# Reading side-chain changes in a minibinder for obscurin-like protein 1

A glutamate on a strand of the target, an Ig-like domain of human obscurin-like protein 1, offers a binder two things at once: a backbone to pair with and a negative charge to answer. Our starting design, a 68-residue minibinder, uses both. All structures and outcomes here are predictions, with no affinity measurements behind them.

Target sequence: LALETTPSPLCVAPGEPVVLSCELSRAGAPVVWSHNGRPVQEGEGLELHAEGPRRVLCIQAAGPAHAGLYTCQSGAAPGAPSLSFTVQ

Starting binder: SSPTFKEIREATDRIREIRRRELPDADPDRLIGIAVAGRDKDGNPRFQFDTPLRDENGNERFYYLTLN

Predicted complex (target, then binder):
């Protein structure tokens, strides 16, 4: 285990994989992934996975279209817990 | 080159432990987020915390977590 400071937002070299993971406090809860305010669409090198309480968004090779704000929200209700990631 | 689900699980467990120890006032129901910022020189994935840790001056710092 090594801890290092890192700049914010997440900066990704073109063509590198990007993986975003949210772990829910309650297993089995649904997750809504958004990219720049729109629901994420799986396909073309972008995959959504679930593993136990984790919900994972994978981008196989980062490109300009993948830049922006990603939000992982536990549930569809207003005020549901969420996390955000900014990718450049 | 993408991290495996085992690596993601292990990083999340480590971050939960670090958060519990370093930020005892944090909401335990808060989601734990991890983003990959690349790999280190040994090929291990680096995981960025979604929740920064505070230093003694209260400044927020983001960290990579490397699984070995």
């Amino acid at each position: 285990l090594a801890l290092e400071t890192t700049p914010s937002p997440l900066c990704v070299a073109p063509g590198e994989p990007v993986v975003l993971s949210c772990e829910l406090s309650r297993a089995g809860a649904p997750v809504v992934w958004s990219h720049n305010g729109r629901p994420v669409q799986e396909g073309e090198g972008l995959e959504l996975h679930a593993e136990g309480p984790r919900r994972v968004l994978c981008i196989q090779a980062a490109g300009p279209a993948h830049a922006g704000l990603y939000t992982c929200q536990s549930g569809a209700a207003p005020g549901a817990p969420s996390l955000s990631f900014t990718v450049q | 080159s993408s991290p495996t689900f085992k690596e993601i699980r292990e990083a999340t467990d480590r971050i939960r432990e670090i958060r519990r120890r370093e930020l005892p006032d944090a909401d335990p129901d808060r989601l734990i987020g991890i983003a990959v910022a690349g790999r280190d020189k040994d090929g291990n994935p680096r995981f960025q915390f979604d929740t920064p840790l505070r230093d003694e001056n209260g400044n927020e710092r983001f960290y990579y977590l490397t699984l070995n």

That glutamate is target Glu23. The binder's first strand runs alongside it, with Ile32, Ile34 and Val36 forming backbone hydrogen bonds to target Glu23, Ser21 and Val19. From the binder's helix, Arg16 and Arg9 form salt bridges to target Glu23 and Glu51, while Phe5 rests on target His49, Glu51 and Val56. The binder's fourth strand follows the target's N-terminal segment.

Each design is made from, and compared with, the best one so far, called the reference.

## Design 1

With I8R, R16Y and Y63L, the binder ties with the starting reference in silico. Tyr16 trades the salt bridge to target Glu23 for hydrogen bonds to Ser21 and Cys22, while Arg8 leaves target Val56 and Leu63 leaves target Leu3. New salt bridges, from binder Arg20 to target Glu23 and binder Asp13 to target Arg54, may offset the losses. Changes that only tie are not carried forward.

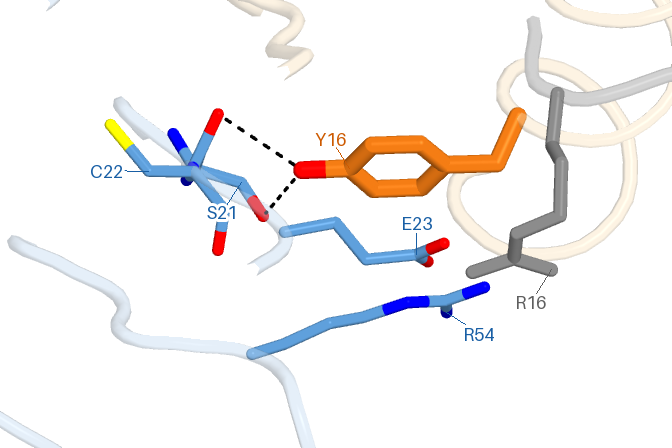
R16Y, with the old binder laid onto the new pose, the old side chain gray, the new one orange, and target Ser21, Cys22, Glu23 and Arg54 blue. Here and below, any dashes link polar atoms that lie close in one sampled model; the description keeps to bonds found in a majority of the models.

## Design 2

Near the binder's C-terminus, R61K, L65A and N68A make no appreciable difference. Lys61 still lies against target Thr5 and Ala65 against target Leu1, which Asn68 only grazes in the reference. Shorter side chains seem able to do much the same work here.

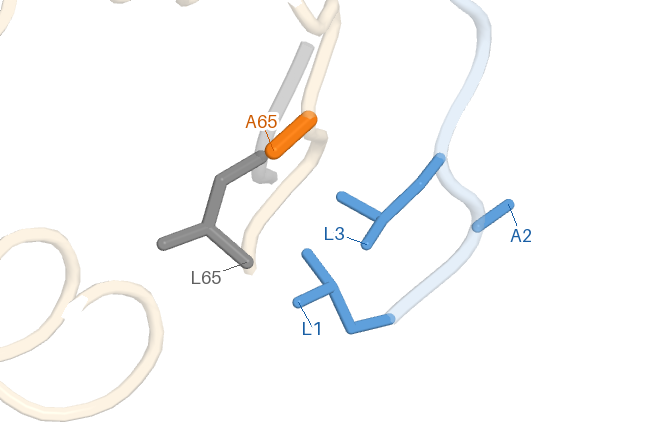
L65A beside target Leu1, Ala2 and Leu3.

## Design 3

The single change V36F outperforms the reference in silico by a wide margin. Like valine, Phe36 pairs its backbone with target Val19 and leans on that side chain, but it also reaches target Pro17. The larger ring probably buries more nonpolar surface at this end of the binder's first strand. Because nothing else changes, the credit is unambiguous, and this design becomes the reference.

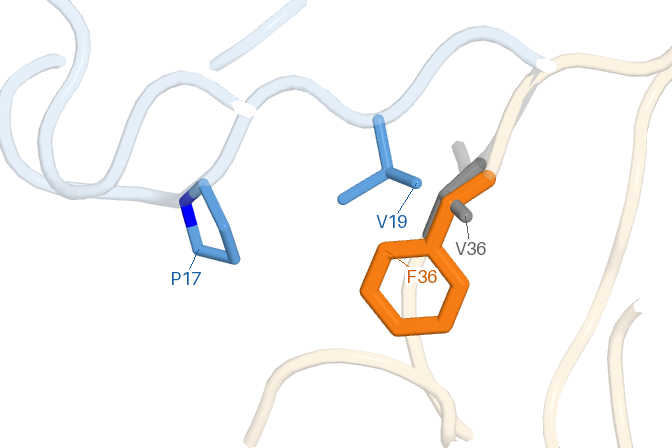
V36F beside target Pro17 and Val19.

## Design 4

Combining T12Q, G33Y and L65F gives a design that underperforms heavily in silico. Gln12 exchanges contact with target Glu23 for hydrogen bonds to Ser21, and Phe65 keeps target Leu1 but loses Leu3. Where glycine hardly meets the target, Tyr33 presses against Cys22, Trp33, Cys72, Pro81 and their neighbours.

Meanwhile, binder Leu31 loses target Ser74, Ser82 and Leu83. The tyrosine may be crowding the interface, although its effect is not isolated. New contacts alone do not make a better design.

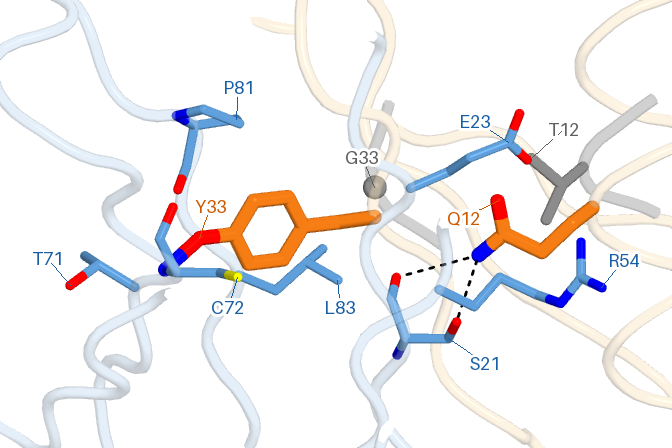
G33Y and T12Q among target Ser21, Glu23, Arg54, Thr71, Cys72, Pro81 and Leu83.

## Design 5

I34L alone comes out level with the reference. Both isomers hold the backbone hydrogen bond to target Ser21 and sit against that residue, so the position of the side-chain branch appears to matter little. Ile34 stays.

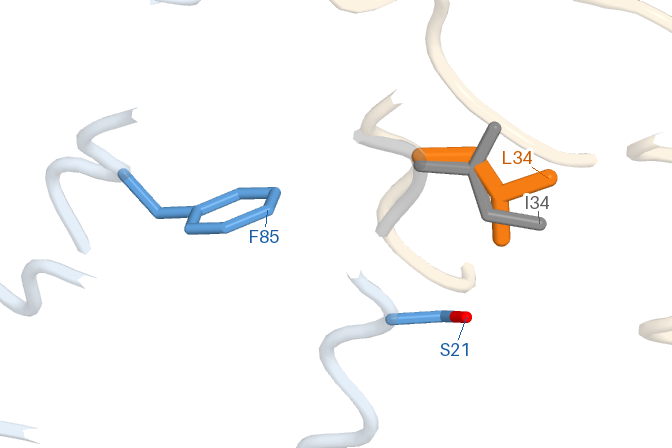
I34L near target Ser21 and Phe85.

## Design 6

In the binder's helix, R14K leaves the ranking essentially unchanged. Lysine preserves the charge but only brushes target Leu1, where the longer arginine makes steady contact. That contact seems dispensable.

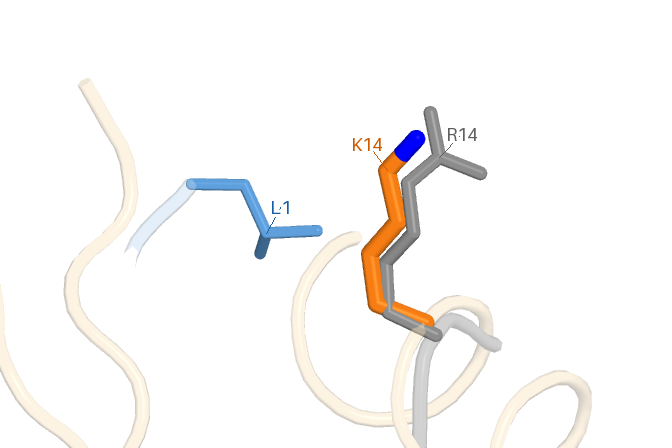
R14K beside target Leu1.

## Design 7

D50Y, F62K and Y63K together match the reference in silico. Lys62 gives up the backbone hydrogen bond to target Thr6 and the contact with Ser8, and Lys63 largely withdraws from target Leu3, Glu4 and Thr5. In possible compensation, Tyr50 reaches from a loop to target Phe85, and binder Pro52 meets target Leu83.

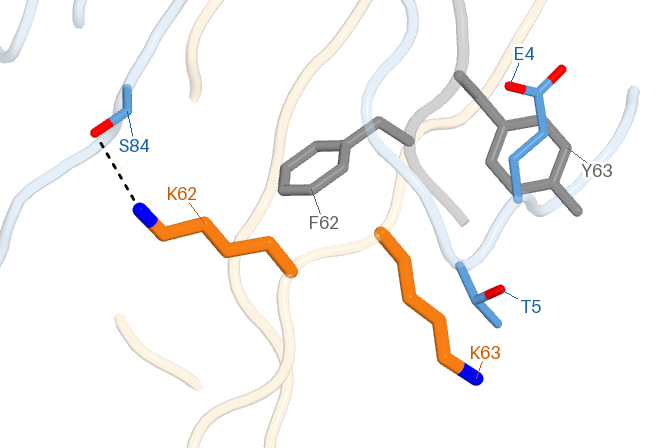
F62K and Y63K near target Glu4, Thr5 and Ser84, with the old binder laid onto the new pose.

## Design 8

A design carrying F5K, I32H and F62L strongly underperforms in silico. Lys5 abandons the patch of target His49, Glu51 and Val56, and other helix contacts loosen too. His32 loses the backbone bond to target Glu23, while Leu62 touches target Thr6 without hydrogen bonding to it. With the helix and both pairing strands disturbed, no single change can take the blame.

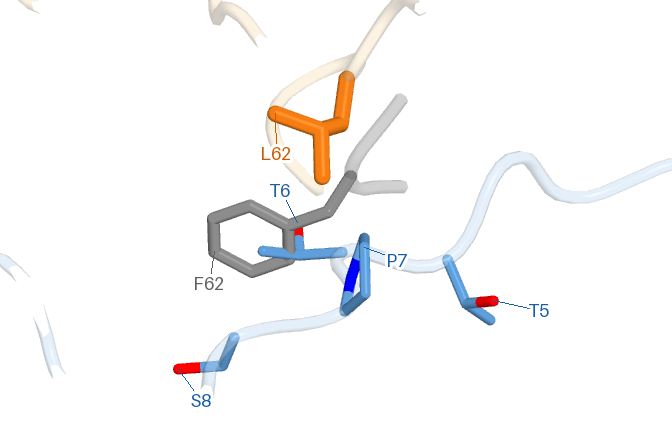
F62L along target Thr5, Thr6, Pro7 and Ser8.

## Design 9

L65V performs on a par with the reference. The smaller valine retains target Leu1 but no longer reaches Leu3, which also parts from binder Ile18. Full coverage of this leucine is apparently unnecessary.

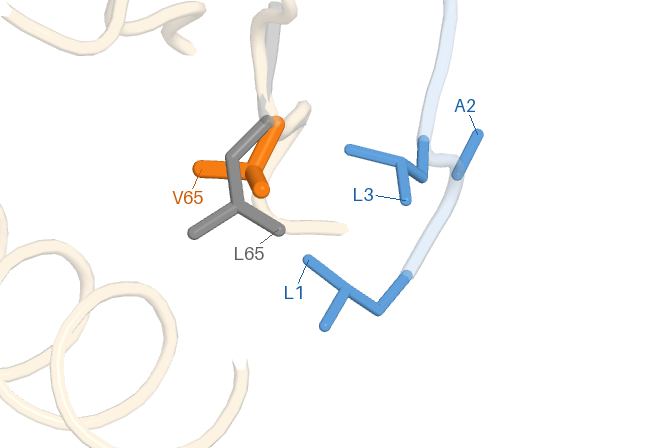
L65V beside target Leu1, Ala2 and Leu3.

## Design 10

Trimming a helix residue with I18V is also neutral in silico. Val18 loses isoleucine's contact with target Leu3, and binder Arg14 slips off target Leu1. Again, the target's N-terminal tip seems tolerant of looser packing.

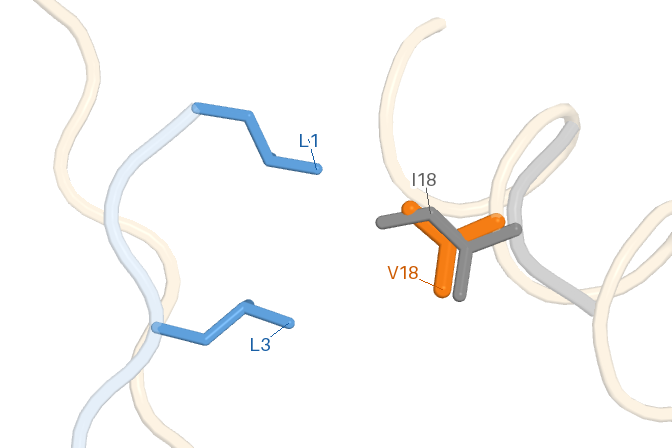
I18V near target Leu1 and Leu3.

## Design 11

L31P, I34L and Y63Q jointly outperform the reference in silico. In the loop before the binder's first strand, Pro31 keeps only target Leu24 and Leu83 from leucine's broad footprint. Leu34 preserves the pairing with target Ser21, and Gln63 merely skims the target residues that tyrosine covers.

The contacts do not readily explain the gain. Proline restricts the backbone and might preorganize the loop, but it is not tested alone. All three changes join Phe36 in the new reference.

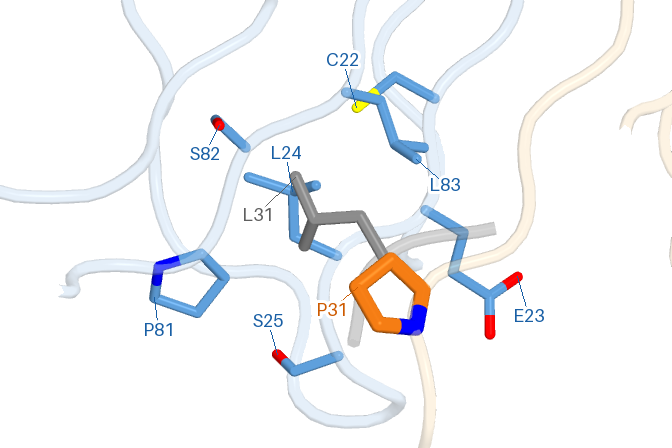
L31P amid target Cys22 to Ser25 and Pro81 to Leu83.

## Design 12

With T12W, R14F and P31V, the design underperforms by a large margin in silico. Trp12 replaces a light touch with packing across target Ser21, Cys22, Glu23 and Arg54, while Phe14 stays on target Leu1. Val31 moves from target Leu24 toward Cys22, Pro81 and Ser82.

Binder Phe5 and Ile8 both lose target Val56, suggesting that tryptophan displaces the helix. Removing the proline may also contribute.

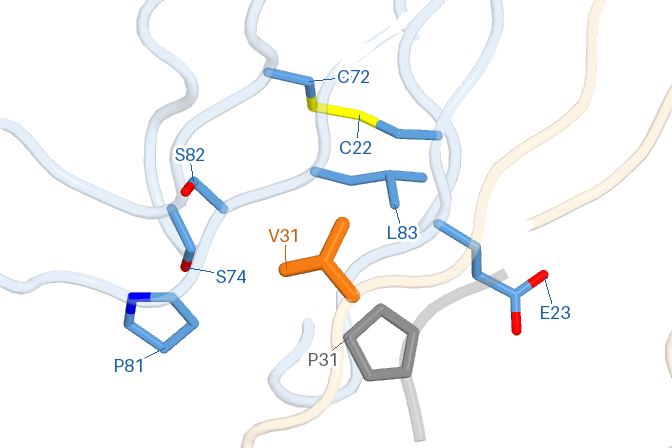
P31V among target Cys22, Glu23, Cys72, Ser74 and Pro81 to Leu83.

## Design 13

The combination of F5H, R9W and F62L likewise underperforms sharply in silico. His5 scarcely engages the target patch that phenylalanine covers. Trp9 stays against target Arg54 but cannot form a salt bridge to Glu51. Leu62 loses target Ser8 yet keeps its backbone bond to Thr6, making the helix changes the likelier cause.

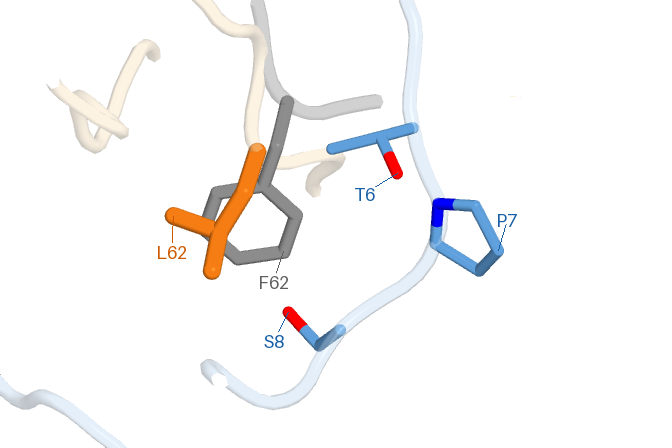
F62L beside target Thr6, Pro7 and Ser8.

## Design 14

F5Y, R16K and F49H yield a draw with the reference. Tyr5 loses target Val56 but stays on His49 and Glu51, adding a hydrogen bond to the histidine. Lys16 maintains the salt bridge to target Glu23, while the binder's new His49 lets go of target Leu3. Conserving the six-membered ring and the positive charge plausibly limits the cost.

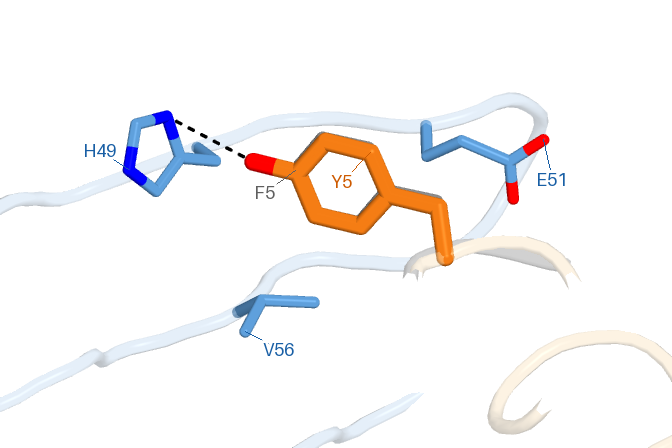
F5Y with target His49, Glu51 and Val56.

## Design 15

After F36I, F49R and L65S, the binder greatly underperforms the reference in silico. Ile36 holds target Val19 but, like the original valine, falls short of Pro17. Arg49 and Ser65 lose target Leu3 and Leu1, respectively, and the pose shifts. Removing nonpolar contacts from separate regions at once may leave the binder poorly anchored.

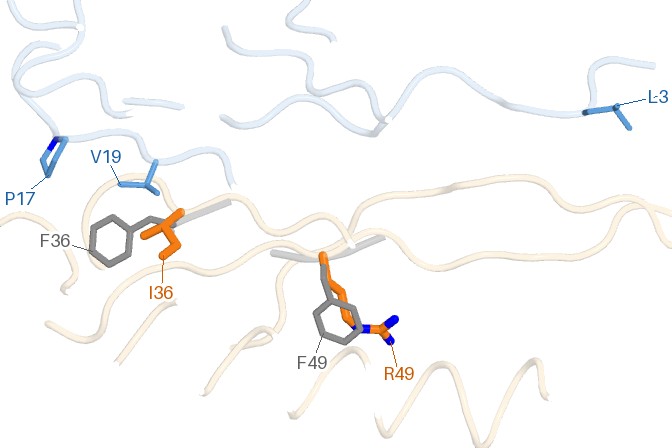
F36I and F49R with target Leu3, Pro17 and Val19.

## Design 16

No clear difference follows from L34V, A35L and F62K. Val34 remains paired with target Ser21. Leu35 fills out alanine's faint contacts, settling against target Val18, Leu20, Leu83 and Phe85. Lys62 meets target Leu83 but surrenders Ser8 and the backbone bond to Thr6, so gains and losses may cancel.

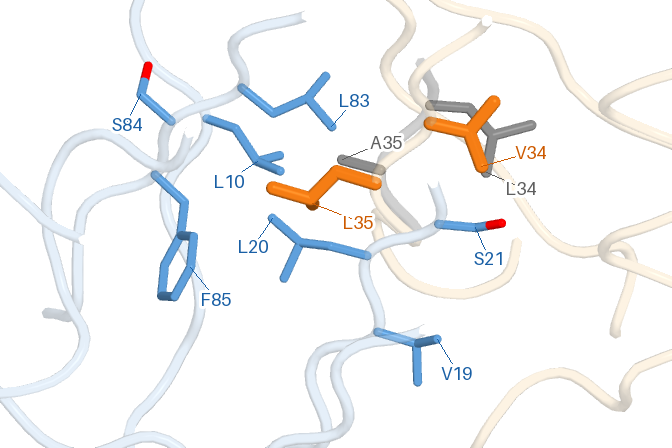
A35L and L34V near target Leu10, Val19 to Ser21 and Leu83 to Phe85.

## Design 17

R16H, A35Y and F36L together underperform severely in silico. The complex cannot be modelled reliably, so there are no new contacts to interpret. Chemically, histidine is a poor salt-bridge partner for target Glu23, tyrosine may overfill alanine's space, and leucine lacks the ring that reaches target Pro17. Each explanation is conjecture.

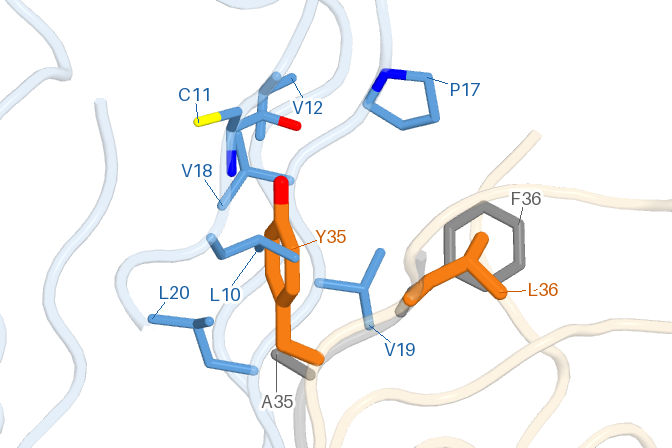
A35Y and F36L laid onto the earlier design's pose, near target Leu10 to Val12 and Pro17 to Leu20.

## Design 18

The design with R14K, L34I and F62E keeps pace with the reference. Ile34 preserves the pairing with target Ser21, whereas Lys14 leaves target Leu1 and Glu62 loses the bond to target Thr6. The salt bridge from binder Arg46 to target Glu4 also disappears, perhaps balanced by a hydrogen bond from binder Gln48 to the backbone of target Ser8.

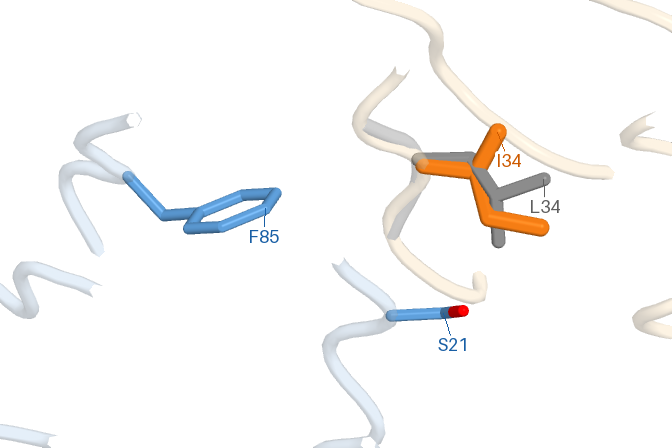
L34I near target Ser21 and Phe85.

## Design 19

P3V, R9K and L34T produce a design that outperforms the reference in silico, and all three are kept. Val3 takes over proline's contact with target Val19. Lys9 stays against target Arg54 without the salt bridge to Glu51, and Thr34 retains the backbone bond to target Ser21 with less packing.

These local contacts offer no obvious reason for the gain. Threonine's preference for strands may help, as may contacts gained between binder Thr12 and target Glu23 and between binder Asp27 and target Pro78.

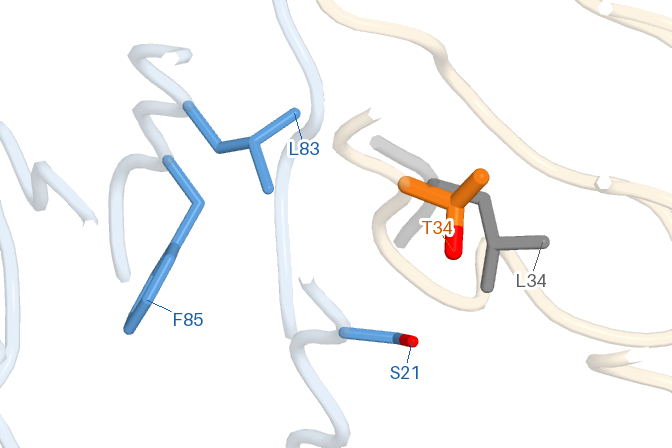
L34T near target Ser21, Leu83 and Phe85.

## What this target wants from a binder

Design 19 is the best overall and far outperforms the start in silico, with a confidently predicted interface. It differs from the start by P3V, R9K, L31P, I34T, V36F and Y63Q.

Final binder: SSVTFKEIKEATDRIREIRRRELPDADPDRPIGTAFAGRDKDGNPRFQFDTPLRDENGNERFQYLTLN

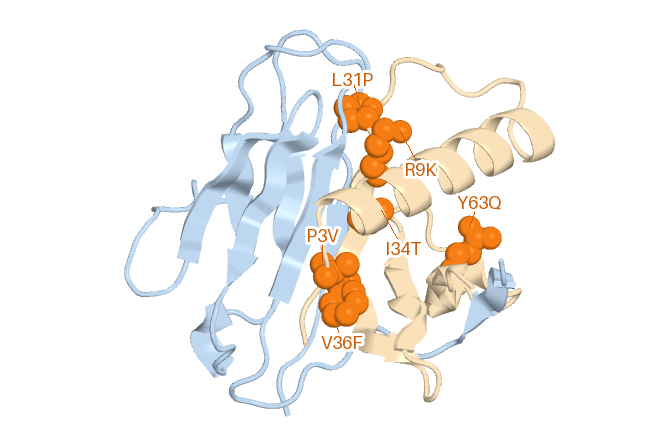
The final complex, with the target pale blue, the binder pale orange and side chains that differ from the start as orange spheres.

The predictions favor backbone pairing along two stretches: binder positions 32, 34 and 36 with target Glu23, Ser21 and Val19, and positions 62, 64 and 66 with target Thr6, Glu4 and Ala2. Position 34 keeps its pairing as isoleucine, leucine, valine or threonine.

Among binder side chains, phenylalanine at 36 has the clearest support, although its packing on target Pro17 is not a steady feature of the final model. The predictions also favor phenylalanine or tyrosine at 5, a positive helix residue within reach of target Glu23 and, more tentatively, proline at 31. Binder positions 14, 18, 62, 63 and 65 are more forgiving.

They disfavor bulk at binder positions 12 and 33, lysine or histidine at 5, aliphatic replacements for Phe36 and broken pairing at 32. Most of these warnings come from combined changes, so treat them as risks to predicted binding, and check what each larger side chain displaces as well as what it touches.